Side-chain replacements in a nanobody against a DP-EP family protein

The site on this DP-EP family protein from Oxalobacteraceae posed a mixed chemical problem. Its strands presented both greasy side chains and backbone groups available for hydrogen bonding, with charged loops alongside, and one binder surface had to meet them all.

The target sequence was: MSKLTASTQFLNVLVQVKPGTKPGTQYTVQTAPAIPYVTQPDTVINYQIYDTSGFDIVFTGVTVVPADNDQLSPASVSISGKQLTFTDANTKSITFNIILNFKDKDGVEFSHDPQIQNDPQS

The starting nanobody was: EVQLVESGGGLVQPGGSLTLSCAASGFTFSDHNMAWYRQAPGKKRELVAAIYKDGGTTYMDSVKGRFTISRDNAKNSVYLQMNSLRAEDTAVYYCARIGTGEYAQISWGQGTLVTVSS

The two are predicted to dock like this:
Amino acid sequence: MSKLTASTQFLNVLVQVKPGTKPGTQYTVQTAPAIPYVTQPDTVINYQIYDTSGFDIVFTGVTVVPADNDQLSPASVSISGKQLTFTDANTKSITFNIILNFKDKDGVEFSHDPQIQNDPQS
Amino acid sequence: EVQLVESGGGLVQPGGSLTLSCAASGFTFSDHNMAWYRQAPGKKRELVAAIYKDGGTTYMDSVKGRFTISRDNAKNSVYLQMNSLRAEDTAVYYCARIGTGEYAQISWGQGTLVTVSS
């Protein structure tokens, strides 16, 4: 294998927001993929609000578990609010639980808690 | 109906301790991630600590080592042990059920006031 490997892995995760179908909920959130697999060192991970059924939805942030990890960088929310980006060192085989936070135009707060799976070459 | 009832707030001197409690009802508690948020006067509400259904925890940087979040699924309760309290910890503390998937809306309690003052 060449010492000069291919480009940095970029994982784009699509976020879909639909009207809620359960009592007392306004929104349903799904991601594609549901669990991104990180297979390369220093991978860029981006969550993109893709389909919101016409609602005006933005990211407001992310929370990560485990809290004291040495893998995930602080996240950045784009100026439009439609992208949330961070990097993953991927030097340890670990599953992260994250909380993606959202807001609509009326200030309704909601969230989704997907996982991220690290798979360093082991 | 989801109900979250906080208790344990009060006035405490700097360096003191408080335990906040949150009693939950109206949902399958063990299936949901829970959190404590706080809101100081003139500031936005911020996440203090979260606890996942599998036991994983996270904390905001300023409270690490001083606060401990825990849960008791048998009692449908979540707790926040707050030690070495400082003036900047003064806020209304809210228990929250974290939204996910088909239940994406965050559910909030009414809050309990913690005041740290000499």

Numbering runs sequentially along each chain and follows no antibody scheme. All structures and outcomes here were predicted by computation, and none was checked by experiment. Each step altered the working design, meaning the best one so far.

The first step, Y59H in CDR2, basically pushed predicted binding nowhere. Neither tyrosine nor histidine kept a steady contact with the target, and the starting nanobody remained the working design.

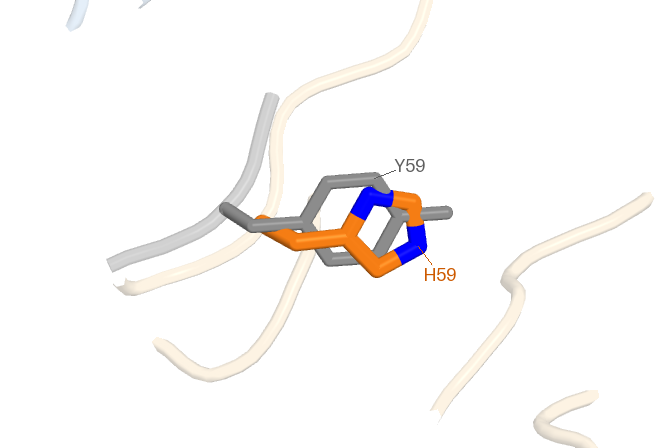
Y59H is shown with the old side chain gray and the new one orange; target residues, blue in close-ups, are too distant to appear here. In every panel, a dashed line is a polar contact in that particular model; a bond that most other predictions lack is treated as absent in the text.

With I98V and G99D in CDR3, affinity was estimated to be far lower than the working design's. The binder's Ile98 had rested against target Ile99, while its Gly99 backbone hydrogen-bonded to target Ser111. The variant could not be placed reliably, so lost packing and crowding by aspartate were both only possibilities.

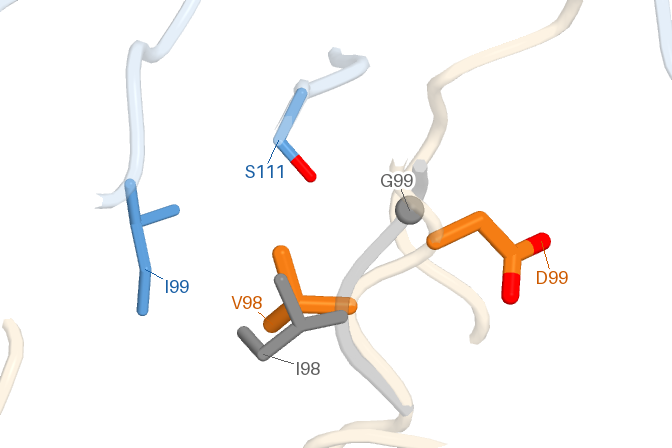
I98V and G99D are laid onto the earlier pose beside target Ile99 and Ser111.

If tested, T58L with E102Y should come out far behind the working design. The binder's Thr58 had touched target Val65, and its Glu102 had formed a salt bridge with target Lys22. Tyrosine cannot supply that charge, though the bulkier leucine might also have been responsible.

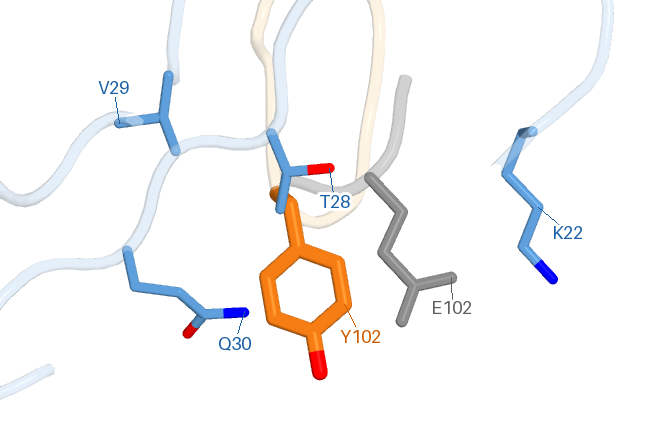
E102Y is laid onto the earlier pose near target Lys22, Thr28, Val29 and Gln30.

Carrying Y103H and I106L, the binder formed a weaker predicted interaction. In CDR3, Tyr103 had lain against target Lys22, and Ile106 against target Phe110 and Ser111. A smaller ring or altered branching may have loosened this packing, but no dependable structure showed which.

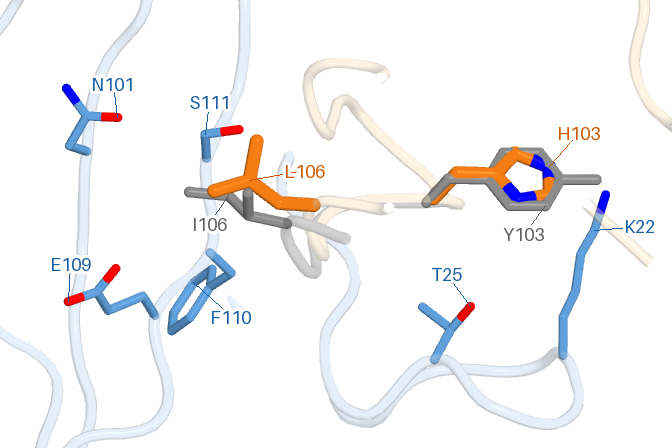
Y103H and I106L appear with target residues including Lys22, Phe110 and Ser111.

Together, A104M and I106S pushed predicted binding sharply downward. The binder's Ala104 had nestled among target Tyr27, Val29 and Phe110, pairing its backbone with those of Tyr27 and Ser111. Methionine might have overfilled that space, while serine gave up the hydrophobic surface of Ile106.

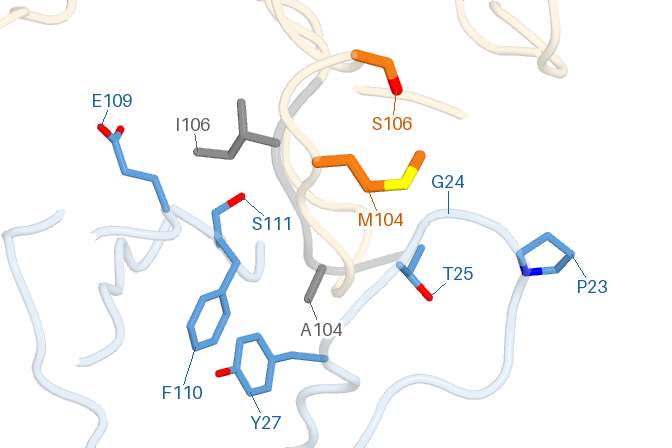
A104M and I106S are laid onto the earlier pose near target Tyr27, Phe110 and Ser111.

The G101R variant's affinity was estimated to be far lower. The binder's Gly101 had used its backbone to hydrogen-bond with target His112 and the backbone of Val29. No reliable arrangement emerged with arginine, suggesting that this close approach left little room for a long side chain.

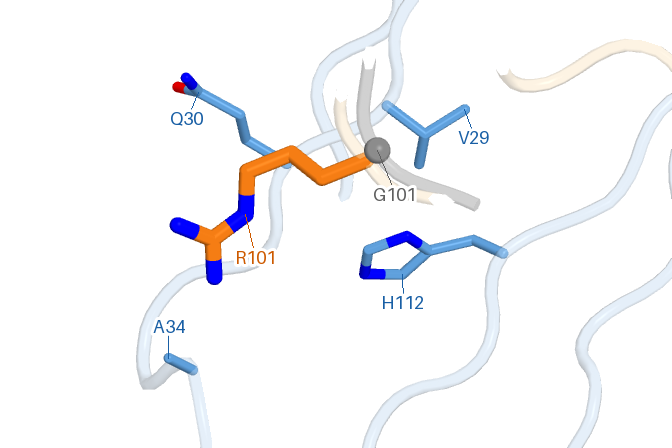
G101R appears with target Val29, Gln30, Ala34 and His112.

The next pair, I98Y and Q105S, was expected to finish far behind. It put a hydroxyl-bearing ring at the position facing target Ile99, and shortened the glutamine that had hydrogen-bonded to the backbone of target Gln26. The resulting geometry was uncertain, and neither replacement could be blamed alone.

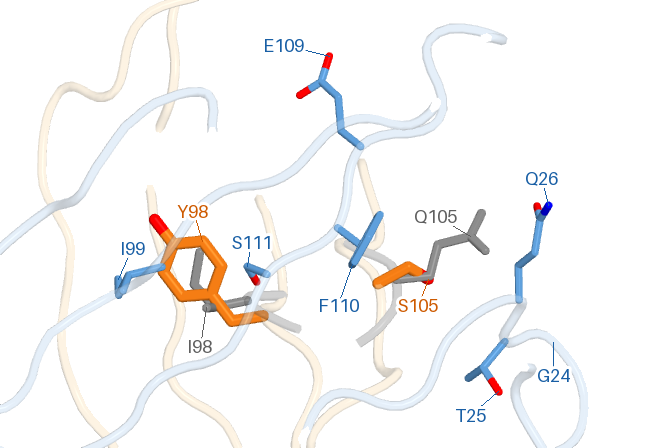
I98Y and Q105S are laid onto the earlier pose near target Thr25, Gln26 and Ile99.

With T58I and Y103D, the binder's modelled interaction was much weaker. Aspartate might seem a natural partner for target Lys22, but Tyr103 had offered that lysine a broad ring to lie against. Losing the ring was one plausible cause, and changing the threonine beside target Val65 was another.

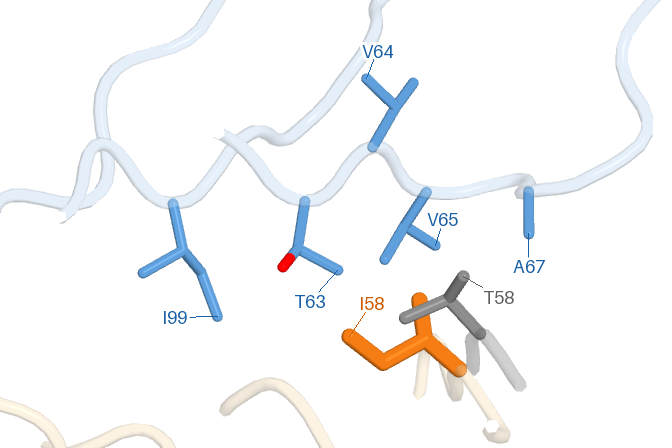
T58I appears with target residues including Thr63, Val65 and Ala67.

The replacement I98L pushed predicted binding upward and entered the working design. Leucine met target Ile99 just as isoleucine had, so its different branching perhaps fitted better. Elsewhere, the binder's Lys53 gained a salt bridge to target Asp113, while its Thr100 stopped packing against that aspartate but kept its hydrogen bond.

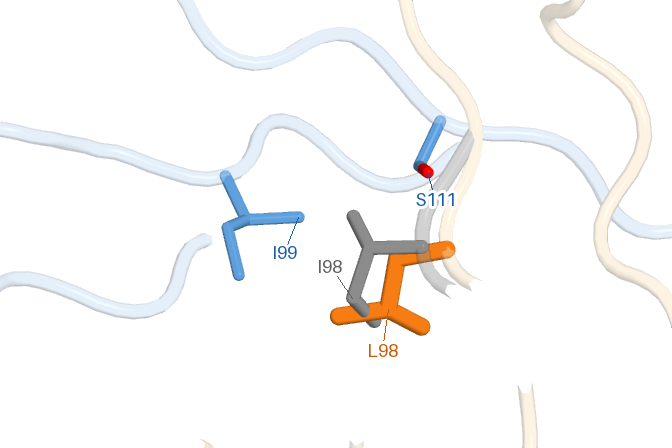
I98L appears beside target Ile99 and Ser111.

For G56A with T100V, estimated affinity was far below that of the new working design. The binder's Gly56 had only grazed target Val65, whereas its Thr100 had hydrogen-bonded to target Asp113. Valine has threonine's shape without its hydroxyl, which offered an explanation, although the added methyl at position 56 could also have mattered.

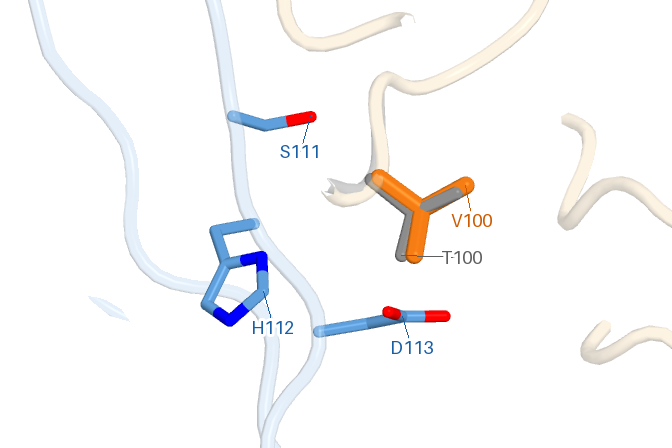
T100V appears with target Ser111, His112 and Asp113.

In a test, Y52E with T58N should fall far behind. In CDR2, Tyr52 had covered target Val65, Asn97 and Ile99, and Thr58 had touched target Thr63, Val65 and Ala67. A carboxylate and an amide probably suited this partly hydrophobic patch poorly, though no trustworthy placement was available to confirm it.

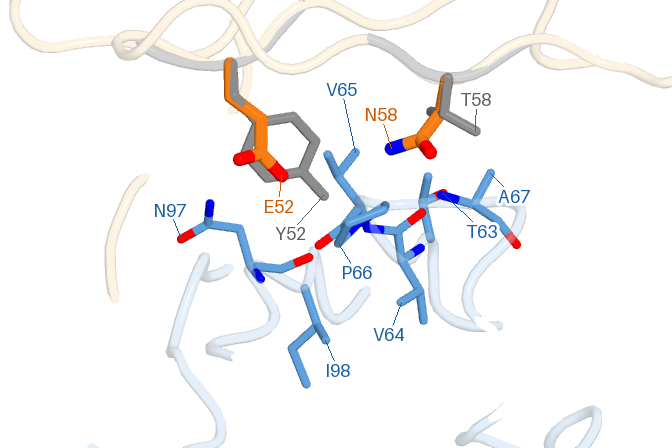
Y52E and T58N are laid onto the earlier pose near target Thr63, Val65, Ala67 and Asn97.

Carrying Y52I and Y103W, the binder formed a far stronger predicted interaction, and both replacements were kept. Ile52 retained tyrosine's contacts with target Val65 and Asn97, though not Ile99, and Trp103 offered target Lys22 a larger ring. The binder's Lys64 gained a salt bridge with target Asp68, while its Ala104 lost packing against target Tyr27. Better nonpolar fit at either edited position could have contributed.

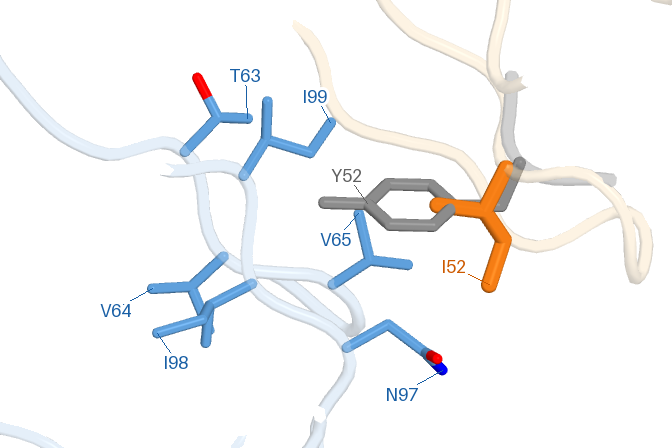
Y52I appears with target residues including Val65, Asn97 and Ile99.

Next, L98F and T100D moved predicted binding upward, and both joined the working design. Phe98 preserved the contact with target Ile99 using a larger side chain. Where Thr100 had hydrogen-bonded to target Asp113, Asp100 bonded to that residue's backbone and to target His112. The gain might have come from the ring, the rearranged hydrogen bonds or both.

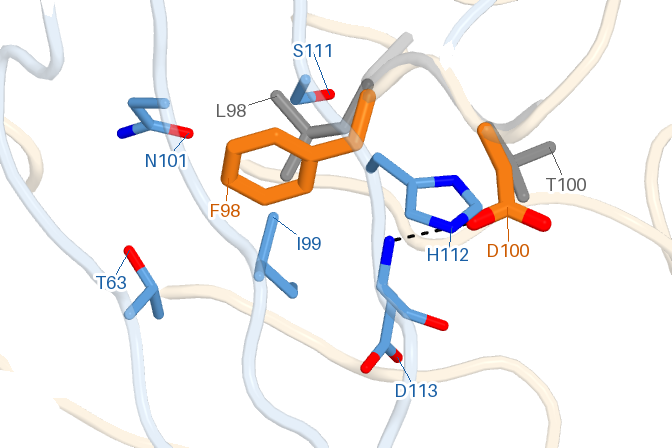
L98F and T100D appear with target residues including Ile99, His112 and Asp113.

The F98A variant's affinity was estimated to be far lower. Alanine no longer reached target Ile99 and only brushed Ser111, and the binder's Asn33 lost its contact with Ile99 too. New packing by binder residues Asp100 and Ala104 did not compensate, which suggested that position 98 needed hydrophobic bulk.

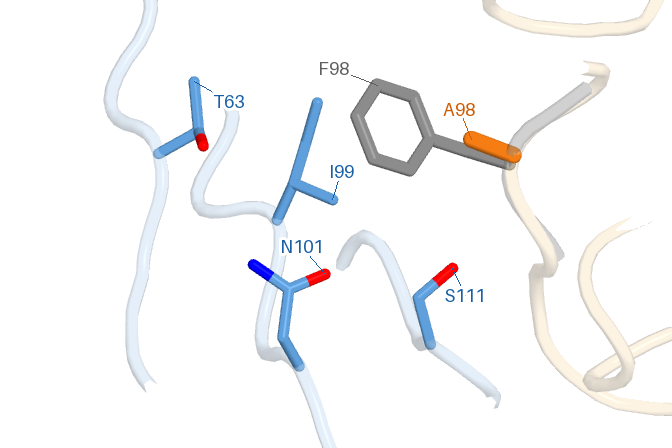
F98A appears with target Thr63, Ile99, Asn101 and Ser111.

If tested, G101Q should trail the working design by a wide margin. Glutamine lay against target Gln30 and His112, but glycine's backbone hydrogen bonds disappeared, along with those of binder Asp100 and the packing of Glu102 against target Lys22. Despite new contacts at binder Trp103 and Ala104, a side chain here again appeared to disturb the loop's fit.

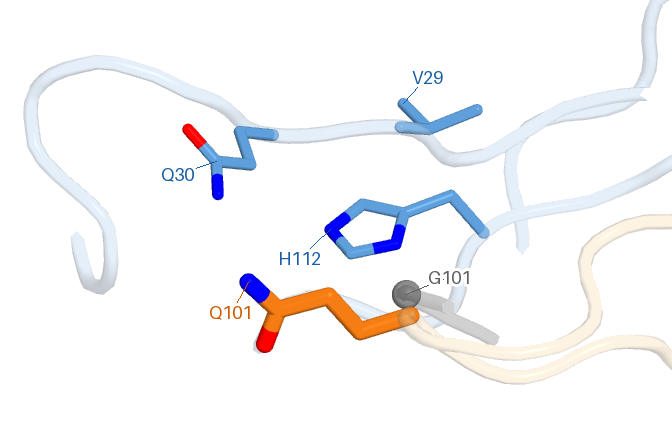
G101Q appears with target Val29, Gln30 and His112.

Bearing G56R and T58V, the binder made a weaker modelled interaction. Arg56 pressed against target Val65, which glycine had scarcely reached, and hydrogen-bonded to target Asn97 and the Thr95 backbone. Position 58 shifted its contact from target Val65 to Ala67. These contacts did not readily explain the decline.

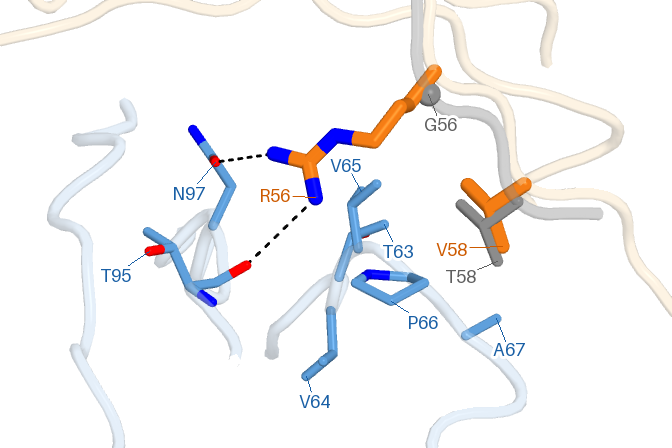
G56R and T58V appear with target residues including Val65, Ala67, Thr95 and Asn97.

Basically, F98I with G99E drove predicted binding steeply downward. The pair removed the ring beside target Ile99 and added a charged side chain where glycine's backbone had met target Ser111. Isoleucine had been accommodated in the starting design, so glutamate was the likelier reason that no clear binding geometry emerged, though this step did not isolate it.

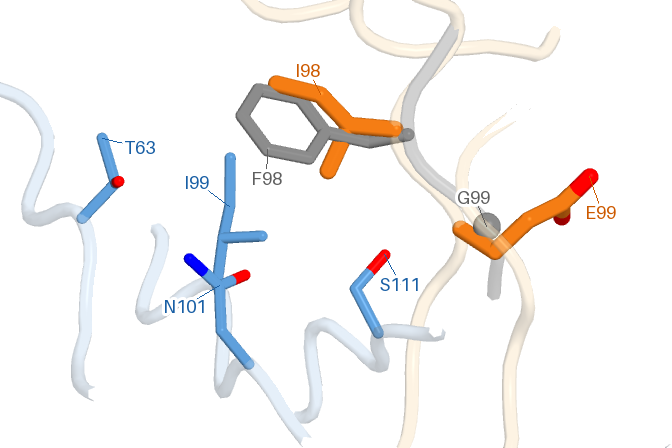
F98I and G99E are laid onto the earlier pose near target Thr63, Ile99, Asn101 and Ser111.

With G99N alone, affinity was estimated to be far lower. The backbone bond to target Ser111 could no longer be assessed, because the complex was too uncertain. Since asparagine is neutral, the trouble at this position probably involved space or backbone shape, beyond any effect of charge.

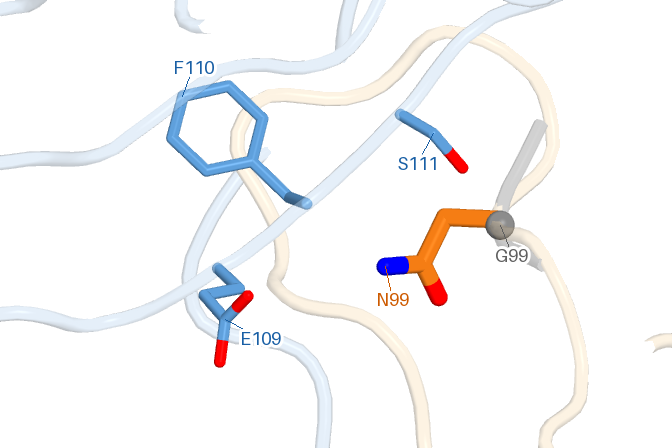
G99N is laid onto the earlier pose near target Glu109, Phe110 and Ser111.

The best design overall therefore carried Y52I, I98F, T100D and Y103W relative to the start. Its predicted binding was far better, and its interface was modelled with confidence.

Its sequence was: EVQLVESGGGLVQPGGSLTLSCAASGFTFSDHNMAWYRQAPGKKRELVAAIIKDGGTTYMDSVKGRFTISRDNAKNSVYLQMNSLRAEDTAVYYCARFGDGEWAQISWGQGTLVTVSS

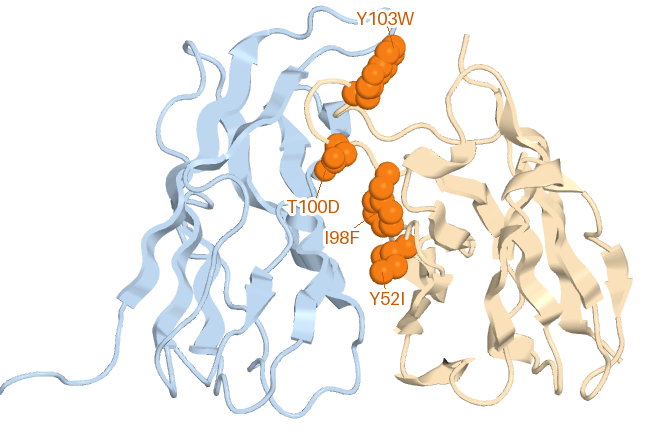
The final complex shows the target in pale blue and the binder in pale orange, with side chains that differ from the start as orange spheres.

For this target, the predictions favored a CDR3 that laid its backbone against the strands. That meant glycine at binder positions 99 and 101, bonding to target Ser111, Val29 and His112, with Ala104 and Ile106 retained beside target Phe110. They also favored a large hydrophobic residue at position 98, facing target Ile99.

On the less direct evidence of paired replacements, they favored isoleucine at 52 and threonine at 58 over target Val65, a hydrogen-bonding aspartate at 100 near target His112, and glutamate at 102 with a broad aromatic ring at 103 around target Lys22. The clearest things to avoid were side chains at either of those glycines and a small residue at 98. Pairs that put charged or small polar groups in place of packing side chains also fared poorly, and extra contacts alone did not ensure stronger predicted binding.